# Variants of a nanobody modelled against Gp90

## Starting design

The starting design was a 124-residue nanobody (VHH) modelled in complex with Gp90. Every gain, loss and neutral result described here, like every structure, was computed rather than measured. Residues are numbered sequentially along each chain, without an antibody numbering scheme.

Target sequence: MRKIESKMCAAIQANIDWQSGNTSVHFDPETGVSVVRLHGNKIAEVSDNDMTIFDGGWQSVTTKSRLNALCDYFCIAGEGVFQKNYKWFVRKFVAESSITGKVYNVEDFTNGYIFA

Starting nanobody: QVQLVESGGGLVQAGGSLRLSCAASGRRYSILLMGWFRRAPGKEREFVATINWKLGRTFYTDSVKGRFTISRDHAKNTVSLQMNSLRPEDTAVYYCAASTSASGFYDPNEFAYWGQGTRVTVSA

Modelled complex:
Amino acid sequence: MRKIESKMCAAIQANIDWQSGNTSVHFDPETGVSVVRLHGNKIAEVSDNDMTIFDGGWQSVTTKSRLNALCDYFCIAGEGVFQKNYKWFVRKFVAESSITGKVYNVEDFTNGYIFA
Amino acid sequence: QVQLVESGGGLVQAGGSLRLSCAASGRRYSILLMGWFRRAPGKEREFVATINWKLGRTFYTDSVKGRFTISRDHAKNTVSLQMNSLRPEDTAVYYCAASTSASGFYDPNEFAYWGQGTRVTVSA
Repeated sequence: MRKIESKMCAAIQANIDWQSGNTSVHFDPETGVSVVRLHGNKIAEVSDNDMTIFDGGWQSVTTKSRLNALCDYFCIAGEGVFQKNYKWFVRKFVAESSITGKVYNVEDFTNGYIFA
Repeated sequence: QVQLVESGGGLVQAGGSLRLSCAASGRRYSILLMGWFRRAPGKEREFVATINWKLGRTFYTDSVKGRFTISRDHAKNTVSLQMNSLRPEDTAVYYCAASTSASGFYDPNEFAYWGQGTRVTVSA
């Protein structure tokens, strides 16, 4: 995890505002939601119940890196965003088997995808 | 750095209910997972239930699904386990545990902080 991404995640966990370079976190005390922006474009909303992700208008390597840092910090190992054949997908945990380990679904990425 | 204090264990007849509670204190802002493991006599610790502290996402071992409910209380910094329809095979020492990582919800080696344990005995 990159240093900027580590700090981004820590700010979300602490419910505080934070900014460094191209990345910002804004905590709204009325809604209890932290909004993550990259280059001023929203890429995530993190609440006490879920995390919603967006591509911010550009499916860049940096956007994917930020989203995967959020998933690595707040979600189950292996959940995240990946690219195959120039298209973004989401890997989401479904179940744990005592024999085979974690089971995942792969879905098309859509803006507003929810990890809950 | 983080202290975990369990309560609520005891003796109960099969079919009964118990509620375990775990209070966290100290450097709590780094905790991402909390939950419960148990150890029956002669066995290794096994995963029971964990909850993601920030997102509220819950995880259960198969044998307790539908019977046990884990919940968190942000204001009290506590995690609770409501255990219903108890069976003799639920007899164990139950340990509260906490992790600074969200990724390893079932693996006791991923949890850095542990309570002292509370005994639950379910009689036939």

All three binding loops met the target. In CDR1, Y29 and I31 made backbone hydrogen bonds to target Q13, and L32 rested against target Y73. In CDR2, N52 bonded to the backbone of target F74, while K54 formed a salt bridge with target D48, bonded to target N15 and lay along target V46 and F74. Binder L55 sat among target D50, M51 and F74. Binder R57 paired with target E79 and touched target I76 and A116, and binder F59 also met I76.

In CDR3, A102 touched target F74, S103 touched target A77, F105 covered target I76 and F93, and Y106 leaned on target E96. Framework residue R72 bonded to the backbone of target D48.

## Trial 1: F105Y

Relative to the starting design, F105Y strengthened the predicted association with the target. The tyrosine kept the ring contacts that phenylalanine had made with target I76 and F93. Elsewhere, binder S103 gained a backbone-to-backbone hydrogen bond with target A77, and binder R57 lost contact with target I76. The benefit may therefore have come from a small resettling of CDR3. This variant became the running best.

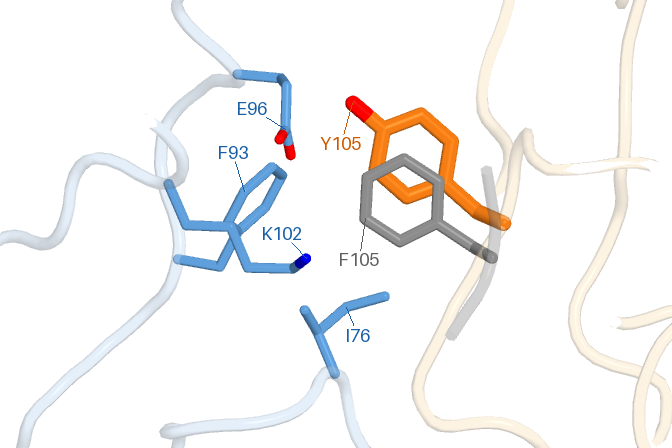
F105Y beside target I76, F93, E96 and K102, with the old side chain in gray, the new one in orange and target residues in blue. Dashes in these pictures mark polar contacts in a single prediction; the text goes by what most predictions agree on, which may be fewer bonds.

## Trial 2: A102P

Under A102P, the modelled interface became much weaker. The CDR3 alanine had rested on target F74, whereas the proline variant could not be placed reliably. Proline restricts the backbone and removes an amide hydrogen, either of which could have disturbed the loop. Alanine was retained.

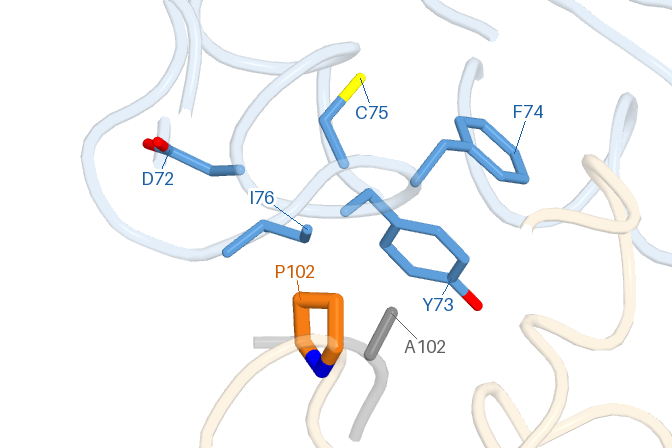
A102P beside the target stretch from D72 to I76.

## Trial 3: S103M

S103M sharply lowered predicted affinity for the target. Serine had touched target A77 and shared a backbone hydrogen bond with it. Methionine gave no dependable binding arrangement, so the contacts could not show why this longer, nonpolar side chain was unfavorable. The replacement was dropped.

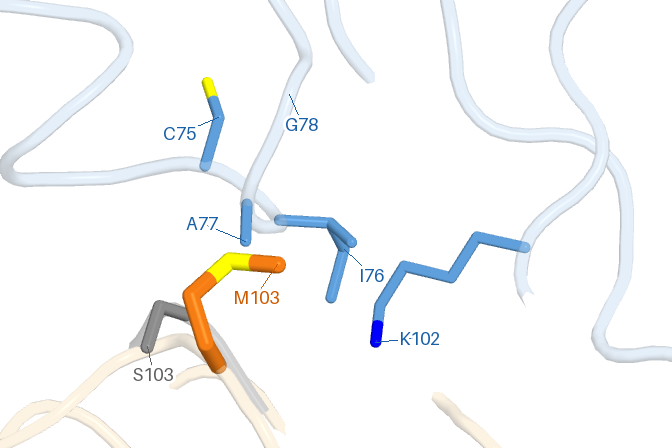
S103M laid onto the earlier design's pose, with target C75, I76, A77, G78 and K102.

## Trial 4: I31T

When I31T was made, predicted recognition of the target deteriorated severely. The CDR1 isoleucine had bonded to target Q13 through its backbone, and the placement of the threonine variant was uncertain. Threonine offers the same backbone groups, so that bond alone did not explain the loss. The hydrophobic side chain may have helped to shape the loop. Isoleucine was kept.

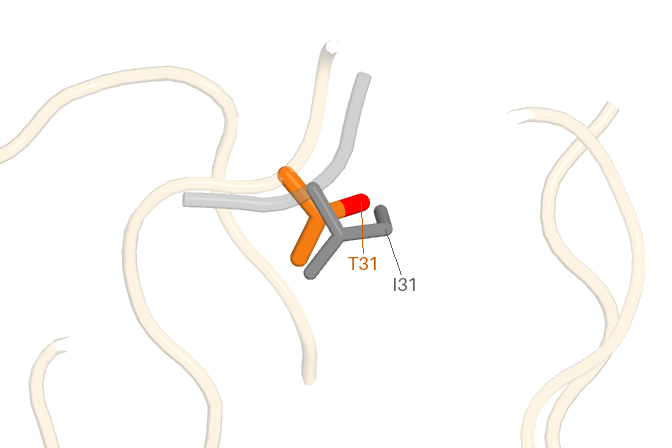
I31T in the binder, with no target residue close enough to be drawn.

## Trial 5: L55Y

L55Y greatly destabilized the computed complex. Leucine had fitted against target D50, M51 and F74, but no credible orientation emerged with tyrosine. A rigid ring with a polar tip may have been a poor match for this partly hydrophobic site. The running best still carried F105Y alone.

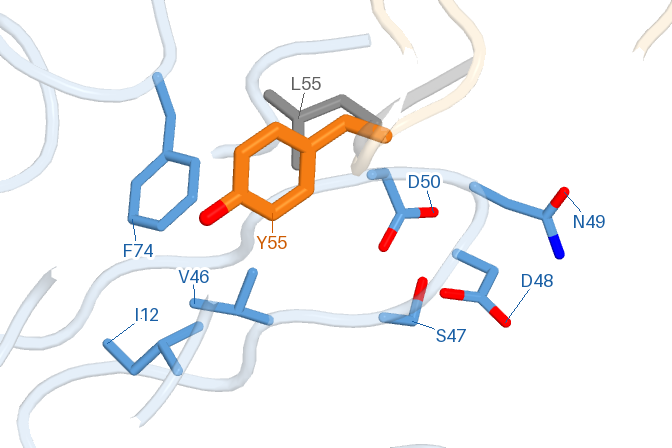
L55Y laid onto the earlier design's pose, near target I12, V46 to D50, and F74.

## Trial 6: S103R

Relative to the running best, S103R strengthened the predicted association. Arginine preserved both the packing and the backbone hydrogen bond with target A77, and added a salt bridge to D72 in a target helix. Since methionine had fared badly here, the gain probably reflected a positive charge able to reach the aspartate, rather than length alone. S103R was carried forward with F105Y.

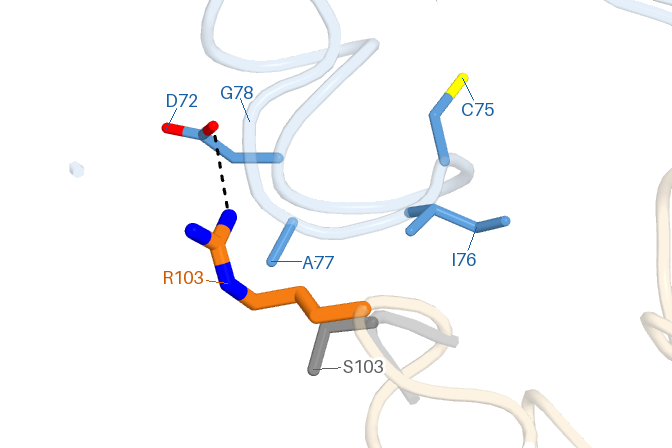
S103R with target D72 and the stretch from C75 to G78.

## Trial 7: L55H

Under L55H, the predicted interface became weaker. The nanobody adopted a different pose, in which histidine had no persistent target partner and leucine's contacts with target D50, M51 and F74 were gone. The polar imidazole was plausibly less suited to the methionine and phenylalanine side chains. Leucine stayed.

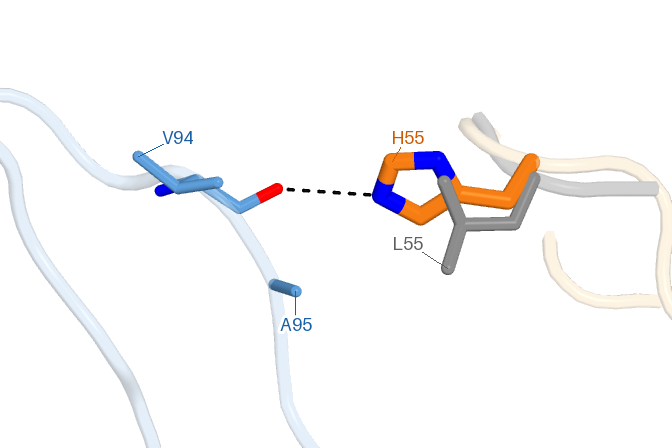
L55H with the old binder laid onto the new pose, near target V94 and A95.

## Trial 8: R57Y

R57Y markedly reduced expected affinity. Arginine had formed a salt bridge with target E79 and touched target A116. Tyrosine lost the salt bridge, although it lay against target I76 and A116 and hydrogen-bonded to target K92 and the A116 backbone.

The nanobody also shifted: binder I31 lost its bond to target Q13, and binder K54 lost its contacts with target N15 and V46. The new local interactions apparently did not repay the missing charge pair and these more distant losses. The replacement was not kept.

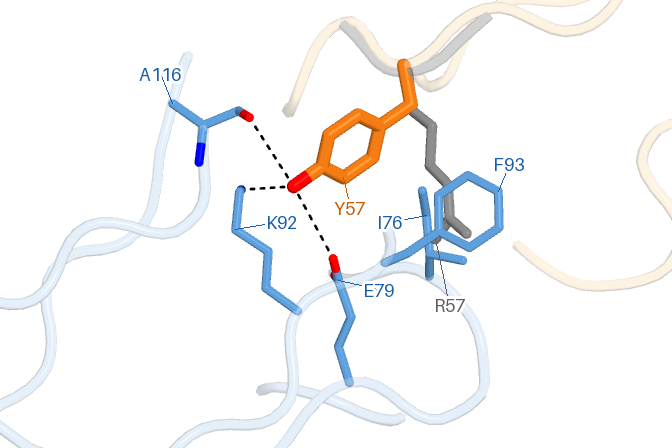
R57Y with the old binder laid onto the new pose, showing target I76, E79, K92, F93 and A116.

## Trial 9: R57K

With R57K, modelled recognition of the target deteriorated greatly. Lysine conserved the charge, yet the nanobody sat differently and the residue held no lasting contact with target E79, A116 or any other partner. Together with the tyrosine result, this suggested a need for arginine's reach or its flat guanidinium group, which can donate several hydrogen bonds. Arginine was retained.

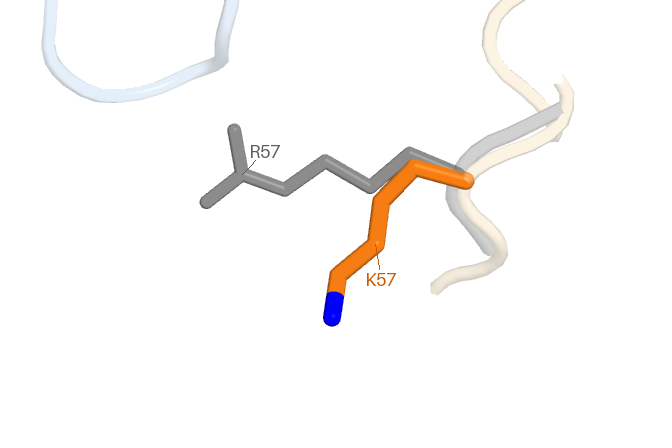
R57K with the old binder laid onto the new pose and no target residue near enough to be drawn.

## Trial 10: R28T/Y106D

R28T/Y106D stabilized the predicted complex. Position 28 in CDR1 had no consistent target contact before or after. In CDR3, Y106 had by now been both touching and hydrogen-bonding to target E96, whereas aspartate placed a negative charge near that glutamate. Such proximity is normally unfavorable, so the contacts did not explain the gain, and neither replacement could be credited separately. Both joined the running best.

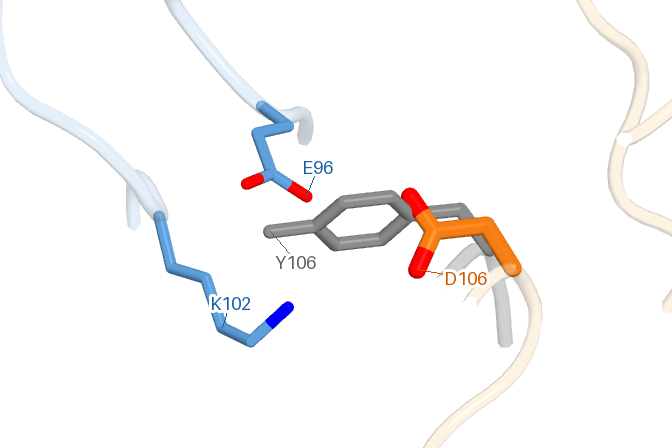
Y106D beside target E96 and K102.

## Trial 11: R103M/Y105E

Relative to the running best, R103M/Y105E greatly weakened the computed association. Binder R103 had engaged target D72 and A77, while binder Y105 had rested on target F93 and bonded to target E96. No trustworthy arrangement was obtained for the variant. Methionine could not form the salt bridge, and glutamate exchanged an aromatic ring for another negative charge near E96. Either could have contributed, and both were discarded.

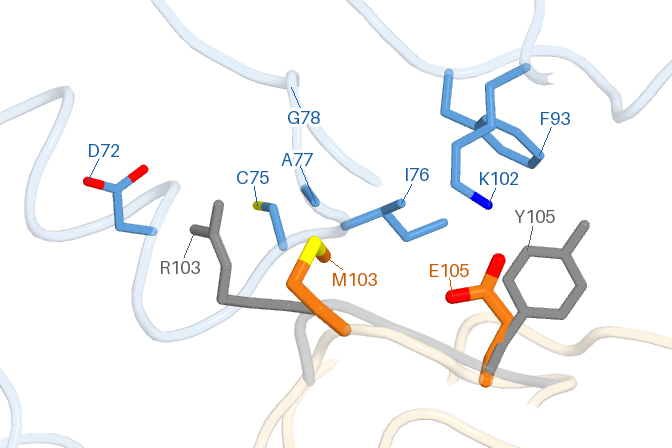
R103M/Y105E laid onto the earlier design's pose, with target residues including D72, I76, A77 and F93.

## Trial 12: I31V/R103S

Under I31V/R103S, the modelled interface became far weaker. Binder I31 had only grazed target Q13 in the running best, and valine made a backbone hydrogen bond to it. Serine at 103 still touched target A77 but lost the backbone bond there, along with arginine's salt bridge and hydrogen bond to target D72. Trial 6 made the loss of arginine a likely contributor, although the effect of valine was not isolated. Neither replacement was kept.

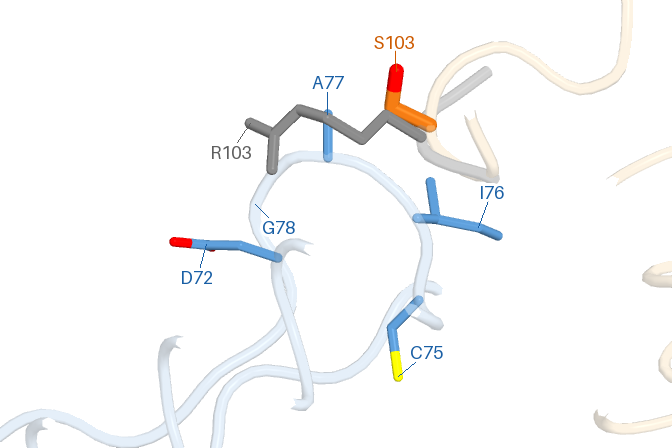
R103S with target D72, C75, I76, A77 and G78.

## Trial 13: L55H

L55H, this time made in the design carrying R28T/Y106D, strongly reduced predicted affinity. Leucine had still been seated against target D50, M51 and F74, and the histidine variant had no well-defined position on the target. Losses in both backgrounds supported a preference for an aliphatic side chain here. The running best was unchanged.

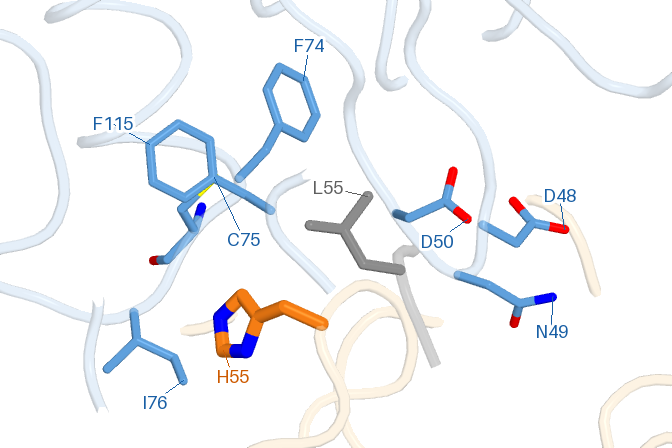
L55H near target D48 to D50, F74 to I76, and F115.

## Trial 14: L32I/K54S

When L32I/K54S was introduced, predicted recognition deteriorated steeply. Binder L32 had lain against target Q13 and Y73, and binder K54 had engaged target N15, V46, D48 and F74. The variant could not be positioned with confidence. Serine lacks both lysine's charge and its long hydrocarbon stem, while isoleucine branches closer to the backbone than leucine. Their shares of the loss could not be separated, and both were dropped.

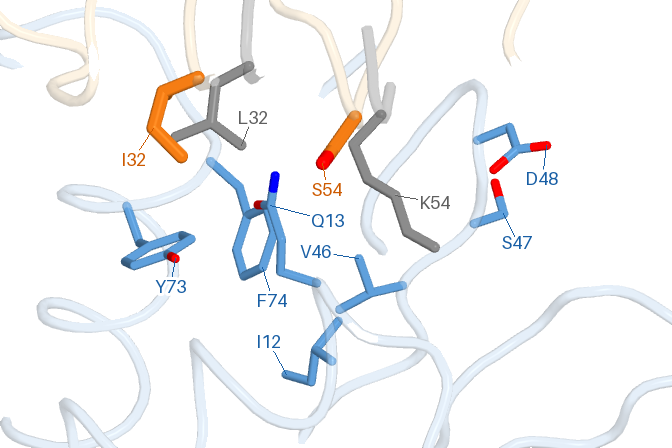
L32I/K54S with target residues including Q13, V46, D48, Y73 and F74.

## Trial 15: Y29K

Y29K left the stability of the computed complex about the same. Lysine kept the backbone hydrogen bond to target Q13, and binder Y105 regained contact with target I76. A main-chain interaction can survive a very different side chain, which may explain the tolerance at this CDR1 position. Without a clear gain, tyrosine remained.

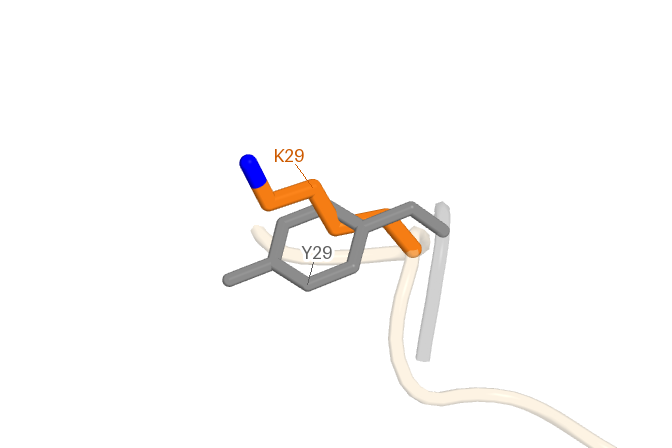
Y29K in the binder, with no target residue within drawing distance.

## Trial 16: D106N

Relative to the running best, D106N did not appreciably alter the predicted association. Asparagine replaced the close approach of like charges with a hydrogen bond to target E96. That chemistry looked more favorable, so the neutral outcome suggested that this contact carried little weight. Aspartate was retained.

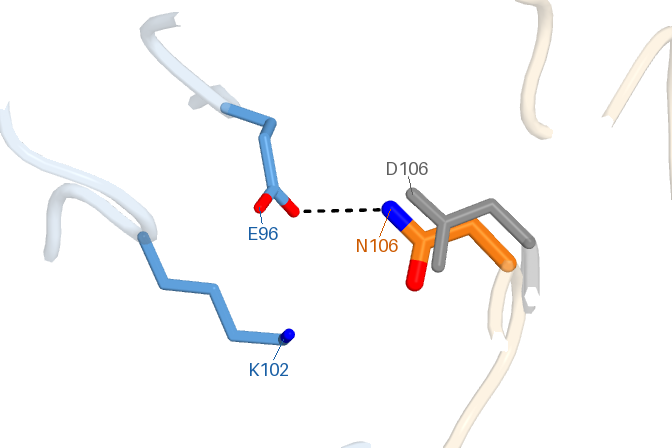
D106N beside target E96 and K102.

## Trial 17: Y105N

Under Y105N, the predicted interface became much weaker. Tyrosine had lain against target F93 and bonded to target E96, whereas asparagine yielded no convincing binding geometry. Because phenylalanine had also supported the interface, the aromatic ring was probably what the small polar amide failed to supply. Tyrosine stayed.

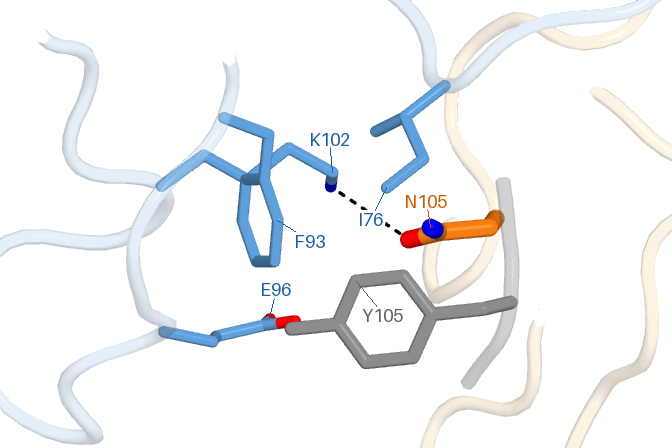
Y105N with target I76, F93, E96 and K102.

## Trial 18: L55W

L55W severely destabilized the modelled complex. Leucine had nestled against target D50, M51 and F74, but the orientation of the tryptophan variant was unresolved. As tryptophan is largely hydrophobic, polarity alone seemed unlikely to explain the losses at this position. Tyrosine, histidine and tryptophan all have flat, rigid rings, which may have fitted less well than leucine's compact branch. The replacement was rejected.

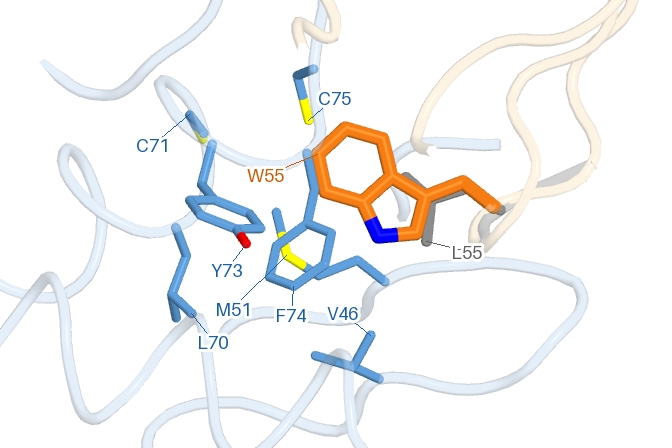
L55W laid onto the earlier design's pose, with target residues including V46, M51, L70, Y73 and F74.

## Final design

The best design overall was R28T/S103R/F105Y/Y106D, reached in trial 10. It was predicted to bind far better than the starting design, although confidence in its modelled interface was only moderate.

Final nanobody: QVQLVESGGGLVQAGGSLRLSCAASGRTYSILLMGWFRRAPGKEREFVATINWKLGRTFYTDSVKGRFTISRDHAKNTVSLQMNSLRPEDTAVYYCAASTSARGYDDPNEFAYWGQGTRVTVSA

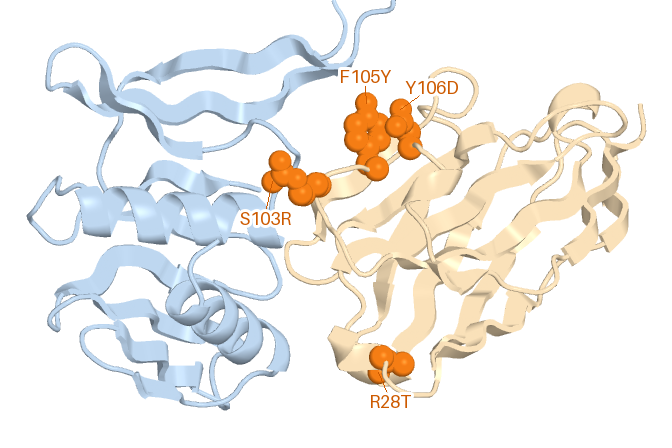
The whole final complex, with the target in pale blue, the binder in pale orange and the side chains that differ from the start as orange spheres.

## What the predictions favored against Gp90

The predictions favored a binder that covered the hydrophobic target residues M51, F74, I76 and F93 while pairing basic side chains with the surrounding acids. Binder K54 met target D48, binder R57 met target E79, and binder R103 met target D72. Arginine was the best residue tried at both 57 and 103, and charge alone did not suffice at 57. The case for K54 was less direct, since it was changed only alongside binder L32.

Packing was best served by leucine at binder position 55, alanine rather than proline at 102, and an aromatic ring at 105, preferably tyrosine. Isoleucine was favored over threonine at 31 despite little direct contact. Binder position 29 tolerated lysine, position 106 accepted aspartate or asparagine about equally, and the benefit of R28T/Y106D was shown only for the pair.

The changes to avoid, according to these predictions, were ring-bearing side chains at binder position 55, lysine or tyrosine at 57, threonine at 31, proline at 102, uncharged substitutes for arginine at 103, and loss of the ring at 105.